# Mutating an antibody Fv against a sigma-70 region 2 protein

The starting design was a 223-residue antibody Fv, modelled against a helical surface of an RNA polymerase sigma-70 region 2 domain-containing protein from Bacillaceae.

Target sequence: MHIDKLLIERIQKRDTRALEELYDRYSSYLYNLIKRKTNDVKQIISLLKQLFQEIWQNPHHFLQEKYVSIALSNYCMKHL

Starting design: VH: EVQLVESGGGLVKPGGSLKLSCTASGFDFDIYSISWVRQTPEKRLEWVAFILEILGITYYPDTVKGRFTISRDNAENTLYLQMSSLKSEDTAIYYCARTRRGAFDYWGLGTTLTVSS VL: DIQMTQSPSSLSASLGGRVTITCKASQDESEYLAWYQHKPGKGPRLLIHYATRVQPGIPSRFSGSGSGRDYSFSISNLEPEDVATYYCLQSYRYASFGAGTKLELK

In silico complex, binder last:
């Protein structure tokens, strides 16, 4: 089972450590992904904060793609 | 290149206060969690503070909780550790360290705090 | 909190030799275990993360293994620059370090 899906499952069980681990895995990747579309650092930070709030509130939304990384990327591009 | 530079160490009497600084360069400071870690005279490494601002999270071990405060100024790429009610047990070299993937991947050279009568 | 029991506390070994250092966690832990090299007057240097993944720029003679509670770190083909203190770290949030292993050459 992919570690990212296990992290989402732990978040469904309200494990805050799993949210921190997921952030640590993806923050740099997502920051640079968003930076390709905008140079506004405050916008990038706001979007990352919004994303991780959504993961915490509705983690099952991030299990709909084959890979969690795709779900994260799609969220960032949709809400940019 | 990633750089972390600590400053503000010195000699303080028990019960005193001191503020350490750590200036970061070479990476996107705003998105990383950052910690303070200390090395005691016995050569033990001890984590003492953690901040991840994006998630609104700070953590401290019980040994320093209520006495130490971690903060950051993202506009100045600077991390702080405000220490009060200092004890002889707080004598150490203090490092700031960037956290990535469950590890401290870059560290500064440290700044020395001595708490002595 | 997870406690890390690191052994041995010191090692003496010959150039070209191989050493192994172990860390045991007080409870089962996922692969968020790291190994550090620390020399006086410098900051600690990350060698290995996720128990087995060697950091970029670190020689392949450094290796890590283990899972759950039992973790090992090895240096093969020992060189003079490997003289240092080595630490394991279980991290995320309430990070805890092993007590360290001082490596010396004979």
């Amino acid at each position: 089972m992919h570690i990212d899906k296990l992290l989402i499952e732990r978040i469904q069980k309200r494990d805050t450590r799993a949210l921190e681990e997921l952030y640590d895995r993806y923050s740099s990747y997502l920051y640079n992904l968003i930076k390709r579309k905008t140079n506004d650092v405050k916008q990038i930070i706001s979007l990352l904060k919004q994303l991780f709030q959504e993961i915490w509130q509705n983690p099952h939304h991030f299990l709909q793609e084959k890979y969690v990384s795709i779900a994260l990327s799609n969220y960032c591009m949709k809400h940019l | 290149e990633v750089q972390l530079v600590e400053s503000g160490g010195g000699l303080v009497k028990p019960g005193g206060s001191l503020k350490l600084s750590c200036t970061a360069s070479g990476f996107d400071f705003d998105i990383y969690s950052i910690s303070w870690v200390r090395q005691t005279p016995e050569k033990r490494l001890e984590w003492v503070a953690f901040i991840l601002e994006i998630l609104g999270i700070t953590y401290y071990p019980d040994t320093v909780k209520g006495r130490f405060t971690i903060s950051r100024d993202n506009a100045e790429n600077t991390l702080y550790l405000q220490m009060s009610s200092l004890k002889s047990e707080d004598t150490a070299i203090y490092y700031c360290a960037r956290t990535r993937r469950g590890a401290f991947d870059y560290w500064g050279l440290g700044t020395t705090l001595t708490v002595s009568s | 909190d997870i406690q890390m029991t690191q052994s041995p506390s010191s090692l003496s070994a010959s150039l070209g030799g191989r050493v192994t250092i172990t860390c045991k966690a007080s409870q089962d832990e996922s692969e968020y275990l790291a190994w550090y090299q620390h020399k006086p007057g410098k900051g600690p240097r990350l060698l290995i993360h996720y128990a087995t993944r060697v950091q970029p720029g670190i020689p392949s003679r450094f290796s890590g293994s283990g899972s759950g509670r039992d973790y090992s770190f090895s240096i093969s083909n020992l060189e003079p620059e490997d003289v240092a203190t080595y630490y394991c770290l279980q991290s995320y949030r309430y990070a805890s370090f092993g007590a360290g292993t001082k490596l010396e050459l004979k």

All structures and binding changes here were computed rather than measured. Numbering is sequential along each chain; binder residues carry VH or VL, and the rest belong to the target.

VH CDR1 and CDR2 covered a largely hydrophobic patch formed by target Y23, Y31, I45, L48 and F52. Nearby, the VH CDR3 backbone hydrogen-bonded to D24, VH Y59 and VL R93 engaged E20, and VL Y32 met E21. Each variant was compared with its parent sequence, the best design at that point.

## 1. VH L55N

VH L55, in CDR2, rested against target F52. Judged against the parent sequence, the L55N variant's predicted hold was far looser. No reliable pose emerged, but a polar amide was probably a poor substitute for leucine beside an aromatic ring.

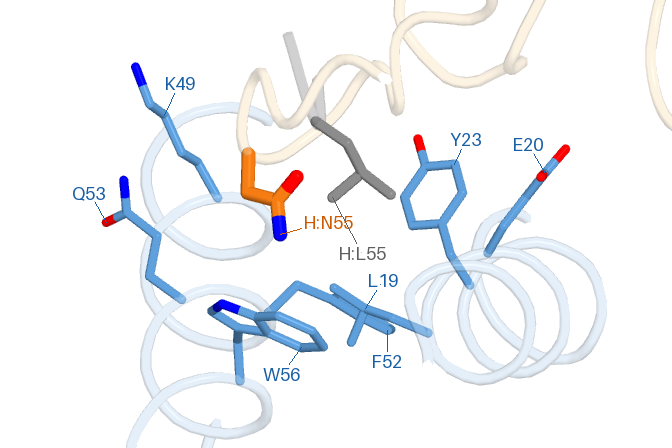
VH L55N with target L19, E20, Y23 and F52, showing the old side chain in gray, the new in orange and target residues in blue. Throughout, dashed lines are the polar contacts of just the one model drawn; the discussion ignores those that don't recur across predictions.

## 2. VL S91N

VL S91, in CDR3, had no consistent contact with the target. Modelled binding was essentially unchanged by S91N, which was not kept. The asparagine's backbone hydrogen-bonded to R17, an interaction that apparently added little.

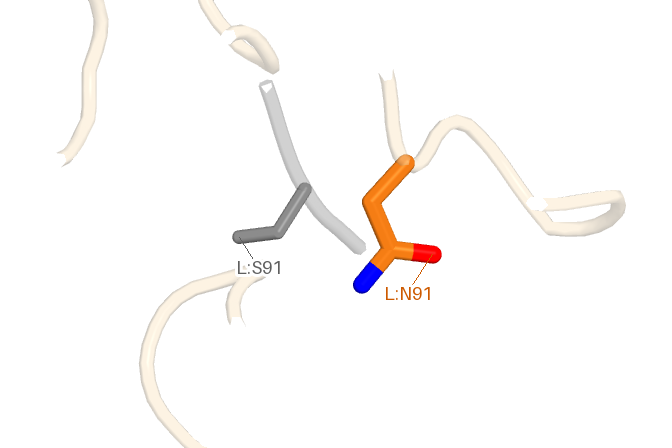
The site of VL S91N.

## 3. VH L55I and VL Y92D

VH L55 lay against target F52, while VL Y92, in CDR3, only grazed R17, E20 and E21. With both mutated, the binder's computed grip was loosened. The variant could not be placed with confidence. Altered branching beside F52 or a new negative charge near the glutamates could have been responsible, but the effects were not separated.

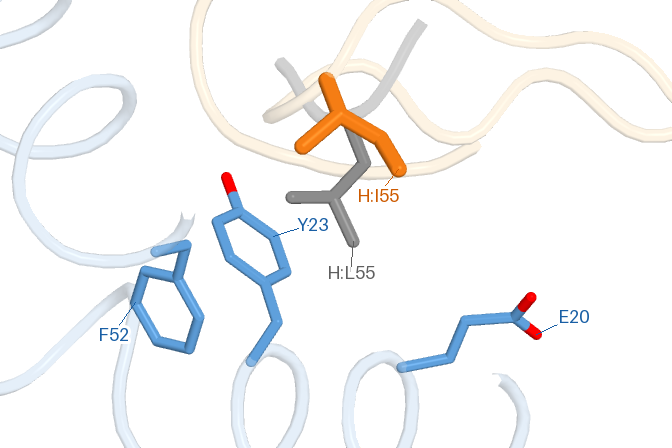
VH L55I, overlaid on the parent pose, with target E20, Y23 and F52.

## 4. VH I31E

VH I31, in CDR1, touched target Y31 and hydrogen-bonded through its backbone to Y23. I31E was predicted to be an affinity-reducing change. Its pose was uncertain, though placing a carboxylate among these aromatic rings was plausibly costly.

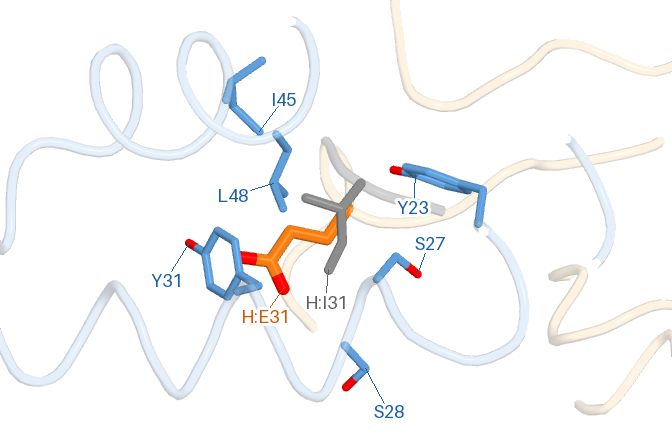
VH I31E, overlaid on the parent pose, with target Y23, S27, S28 and Y31.

## 5. VH T99Y

VH T99, in CDR3, made only marginal contact with target D24. T99Y left the Fv a weaker predicted binder. The tyrosine found no lasting partner, although neighboring VH R100 gained a hydrogen bond to S28. These contacts did not explain the loss.

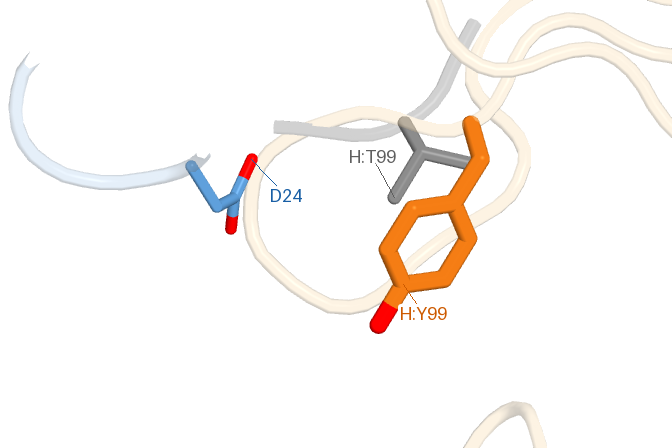
VH T99Y with target D24.

## 6. VH L55G

This mutation removed the VH side chain that met target F52. Relative to the parent sequence, the modelled hold was much looser. No dependable pose was found. Glycine presumably gave up the hydrophobic contact and may also have made the loop more flexible.

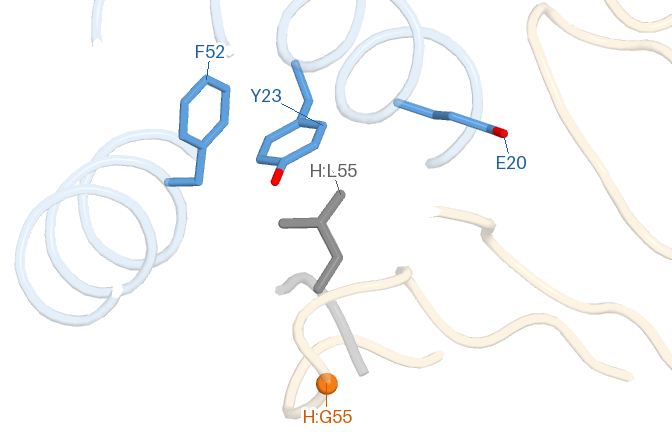
VH L55G with target E20, Y23 and F52.

## 7. VH L55Y

Here an aromatic ring replaced the VH leucine beside target F52. Predicted binding was severely impaired, and the pose was again unresolved. Together with the asparagine and glycine results, this suggested a site that needed leucine's size and shape as well as its nonpolar character.

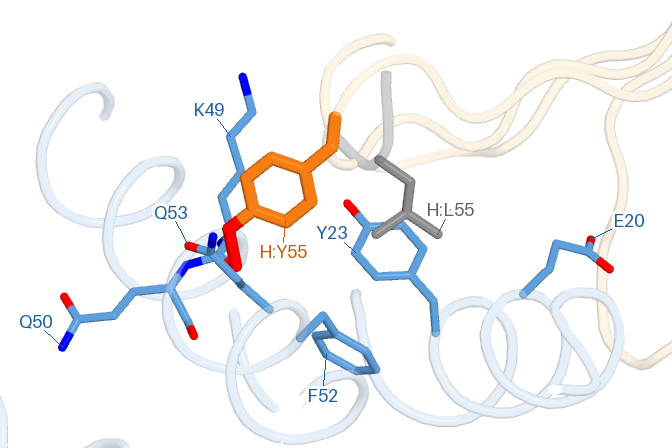
VH L55Y with target E20, Y23, K49 and F52.

## 8. VH D30V

VH D30, in CDR1, held a carboxylate against target I45. When it became valine, the binder's computed grip was tightened. Valine kept the I45 contact and probably suited that nonpolar neighbor better, even though the VH G102 backbone lost its hydrogen bond to D24. D30V was the first mutation carried forward.

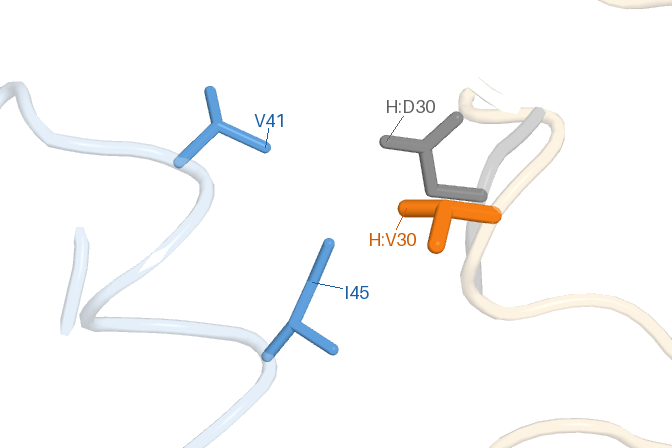
VH D30V with target V41 and I45.

## 9. VH R101F

VH R101, in CDR3, leaned on target D24 and formed a backbone hydrogen bond to it. R101F was modelled as a strongly affinity-enhancing change and joined the parent sequence. Phenylalanine preserved that bond and spread across E21, D24 and R25. VH R100 also came against D24, and VL Y50 gained a hydrogen bond to E21. Arginine had formed no salt bridge here, so a ring covering the carbon portions of these charged side chains was probably the better fit.

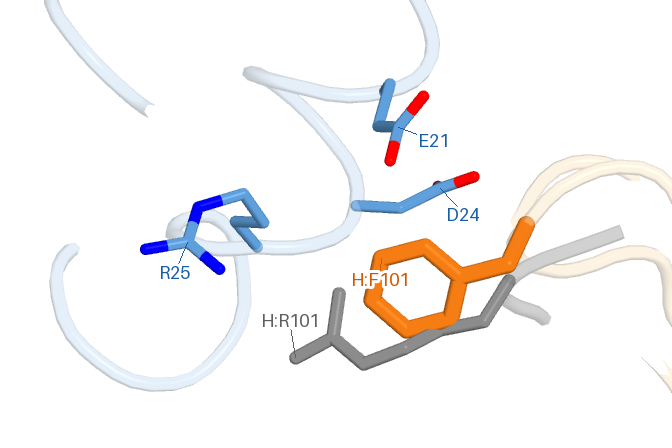
VH R101F with target E21, D24 and R25.

## 10. VH D28I and VH L52N

VH D28, in CDR1, contacted target Y31, and VH L52, in CDR2, contacted Y23. The paired mutations left the Fv a stronger predicted binder, and both were carried forward. Each new residue kept the same partner, while VH I57 lost contact with E20. Isoleucine may have suited the tyrosine ring better than aspartate did, but neither mutation was tested alone, so neither could be credited.

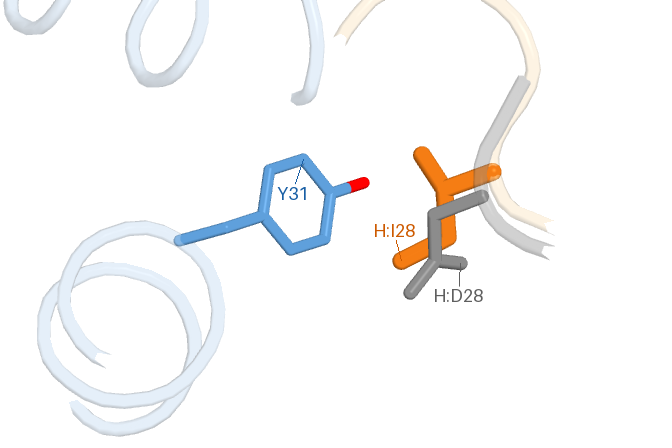
VH D28I with target Y31.

## 11. VL Y92F

VL Y92 now lay against target R17, and Y92F removed its hydroxyl. The predicted hold was neither appreciably firmer nor looser than that of the parent sequence, which was retained. Phenylalanine only brushed R17, suggesting that the closer contact had contributed little.

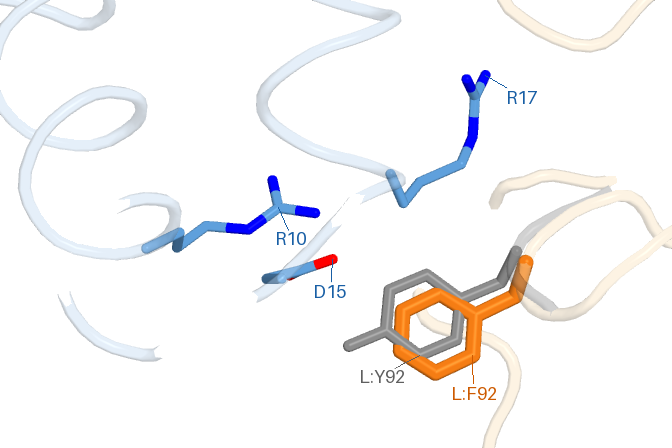
VL Y92F with target R10, D15 and R17.

## 12. VH I54Q

VH I54, in CDR2, nestled among target Y23, I45, L48 and K49. In computed binding, the I54Q variant was impaired. Glutamine still reached Y23 and I45 but no longer L48 or K49, and the salt bridge from VH E53 to K49 disappeared. The polar side chain probably filled this hydrophobic site less well.

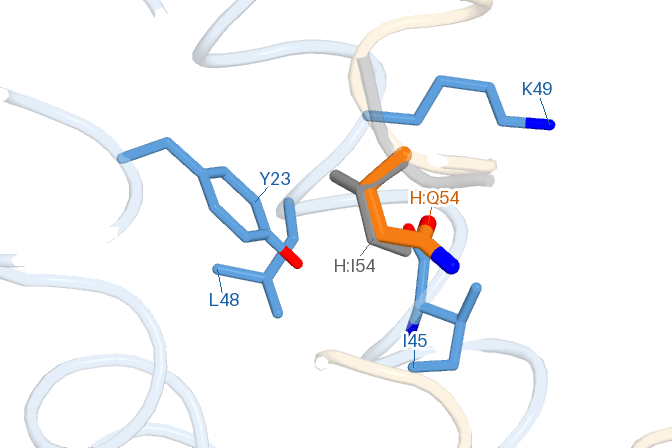
VH I54Q with target Y23, I45, L48 and K49.

## 13. VH N52R

VH N52 sat against target Y23. With arginine in its place, the binder's modelled grip was greatly loosened. Arginine formed salt bridges with E20 and D24, but the Y23 contact was lost, as was the hydrogen bond from VH Y59 to E20. Leucine and asparagine had both fitted here, so the longer side chain probably disrupted more than its charge pairing repaid.

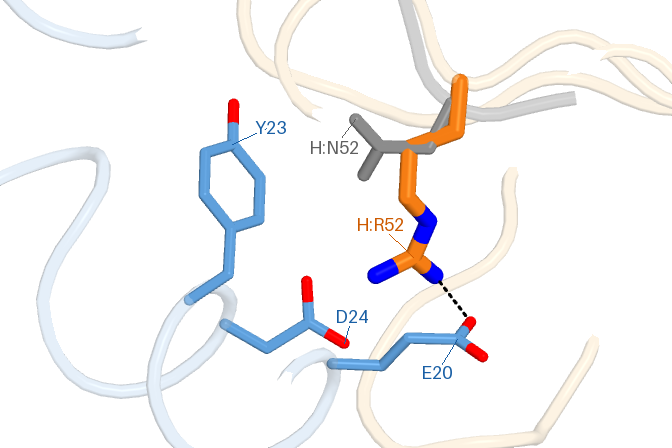
VH N52R with target E20, Y23 and D24.

## 14. VL Y92E and VL Y94D

In CDR3, VL Y92 rested on target R17 and VL Y94 just reached it. The double mutation was predicted to be roughly affinity-neutral and was not kept. VL E92 made a backbone hydrogen bond to R17, while VL D94 had no persistent contact. VH Y32 gained a hydrogen bond to S28, and VL Y32 lost contact with R17. Neither acid formed a salt bridge, which may explain why complementary charge brought no benefit.

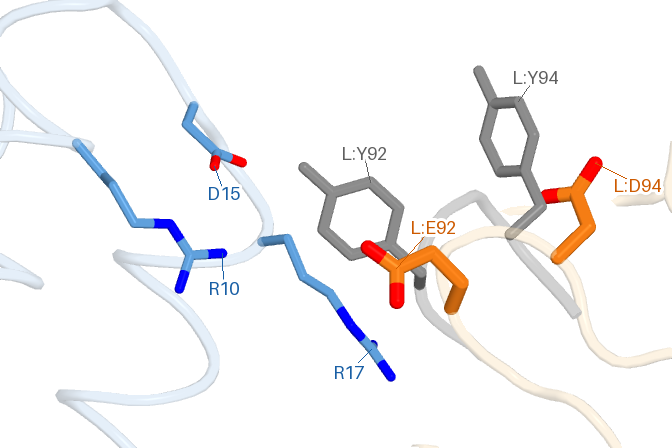
VL Y92E and VL Y94D with target R10, D15 and R17.

## 15. VH R100Y

VH R100, in CDR3, lay against target D24 and hydrogen-bonded to its backbone. R100Y left the Fv about as good a predicted binder, and the parent sequence stood. Tyrosine kept the contact without the hydrogen bond, suggesting that the bond was dispensable.

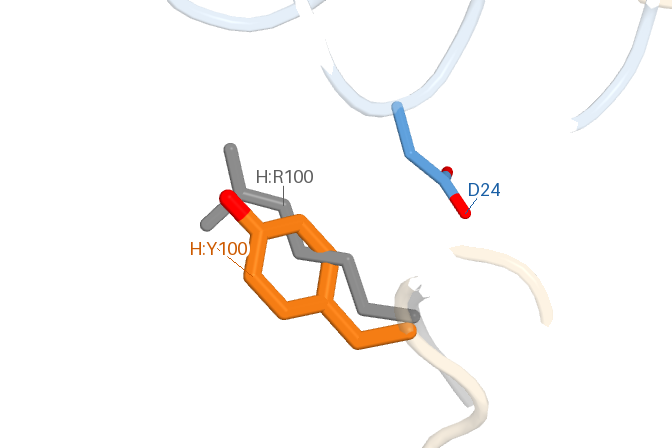
VH R100Y with target D24.

## 16. VH I31D and VH F50Y

VH I31 now touched target S27, S28 and Y31, besides its backbone bond to Y23. VH F50, in CDR2, skimmed E20. Against the parent sequence, the variant's computed hold was far looser. VH D31 made backbone hydrogen bonds to Y23 and S27 and still met Y31, but no longer packed against the serines. VH Y50 hydrogen-bonded to E20. An acid at VH 31 was a plausible cause, given I31E, although a cost from F50Y could not be excluded.

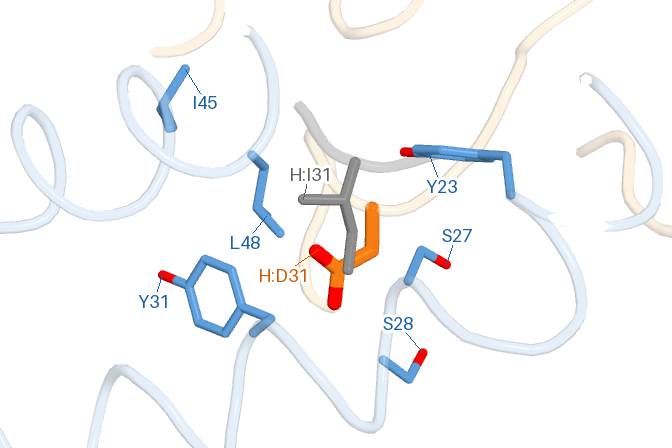
VH I31D with target Y23, S27, S28 and Y31.

## 17. VL Y50K

VL Y50, in CDR2, touched target E21 and hydrogen-bonded to it. Predicted binding was effectively unchanged by Y50K, which was not adopted. Lysine formed a salt bridge with E21, apparently an even trade for the tyrosine's interactions.

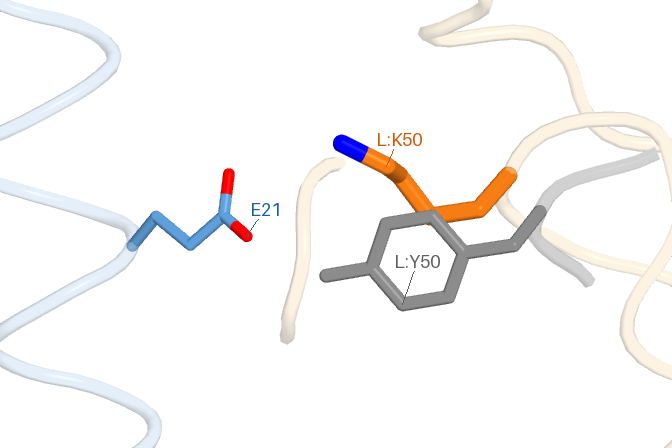
VL Y50K with target E21.

## The final design and what the predictions favored

The best design carried VH D28I, D30V, L52N and R101F, with VL unchanged. It was predicted to bind far better than the start, and its interface was modelled with confidence.

Final design: VH: EVQLVESGGGLVKPGGSLKLSCTASGFIFVIYSISWVRQTPEKRLEWVAFINEILGITYYPDTVKGRFTISRDNAENTLYLQMSSLKSEDTAIYYCARTRFGAFDYWGLGTTLTVSS VL: DIQMTQSPSSLSASLGGRVTITCKASQDESEYLAWYQHKPGKGPRLLIHYATRVQPGIPSRFSGSGSGRDYSFSISNLEPEDVATYYCLQSYRYASFGAGTKLELK

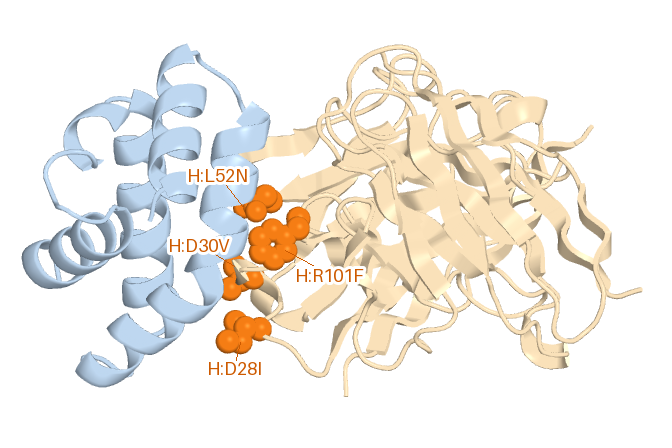
The final complex, with the target in pale blue, the binder in pale orange and side chains that differ from the start as orange spheres.

The predictions favored aliphatic VH side chains over the target's hydrophobic patch: VH V30 on I45, VH I31 on Y31, VH I54 among Y23, I45, L48 and K49, and especially VH L55 against L19, E20, Y23 and F52. VH I28 and VH N52 were favored as a pair. Over the charged surface at E21, D24 and R25, the preferred residue was aromatic VH F101, with its backbone bond to D24 intact. VH 100 and VL 50, 91, 92 and 94 tolerated the substitutions tried, without gain.

The predictions argued against acids at VH 30 or 31, glutamine at VH 54, replacing VH L55, and bulky residues such as arginine at VH 52 or tyrosine at VH 99. New salt bridges and hydrogen bonds were no guarantee of improvement, and well-fitted nonpolar contact was the more consistent route to stronger predicted binding.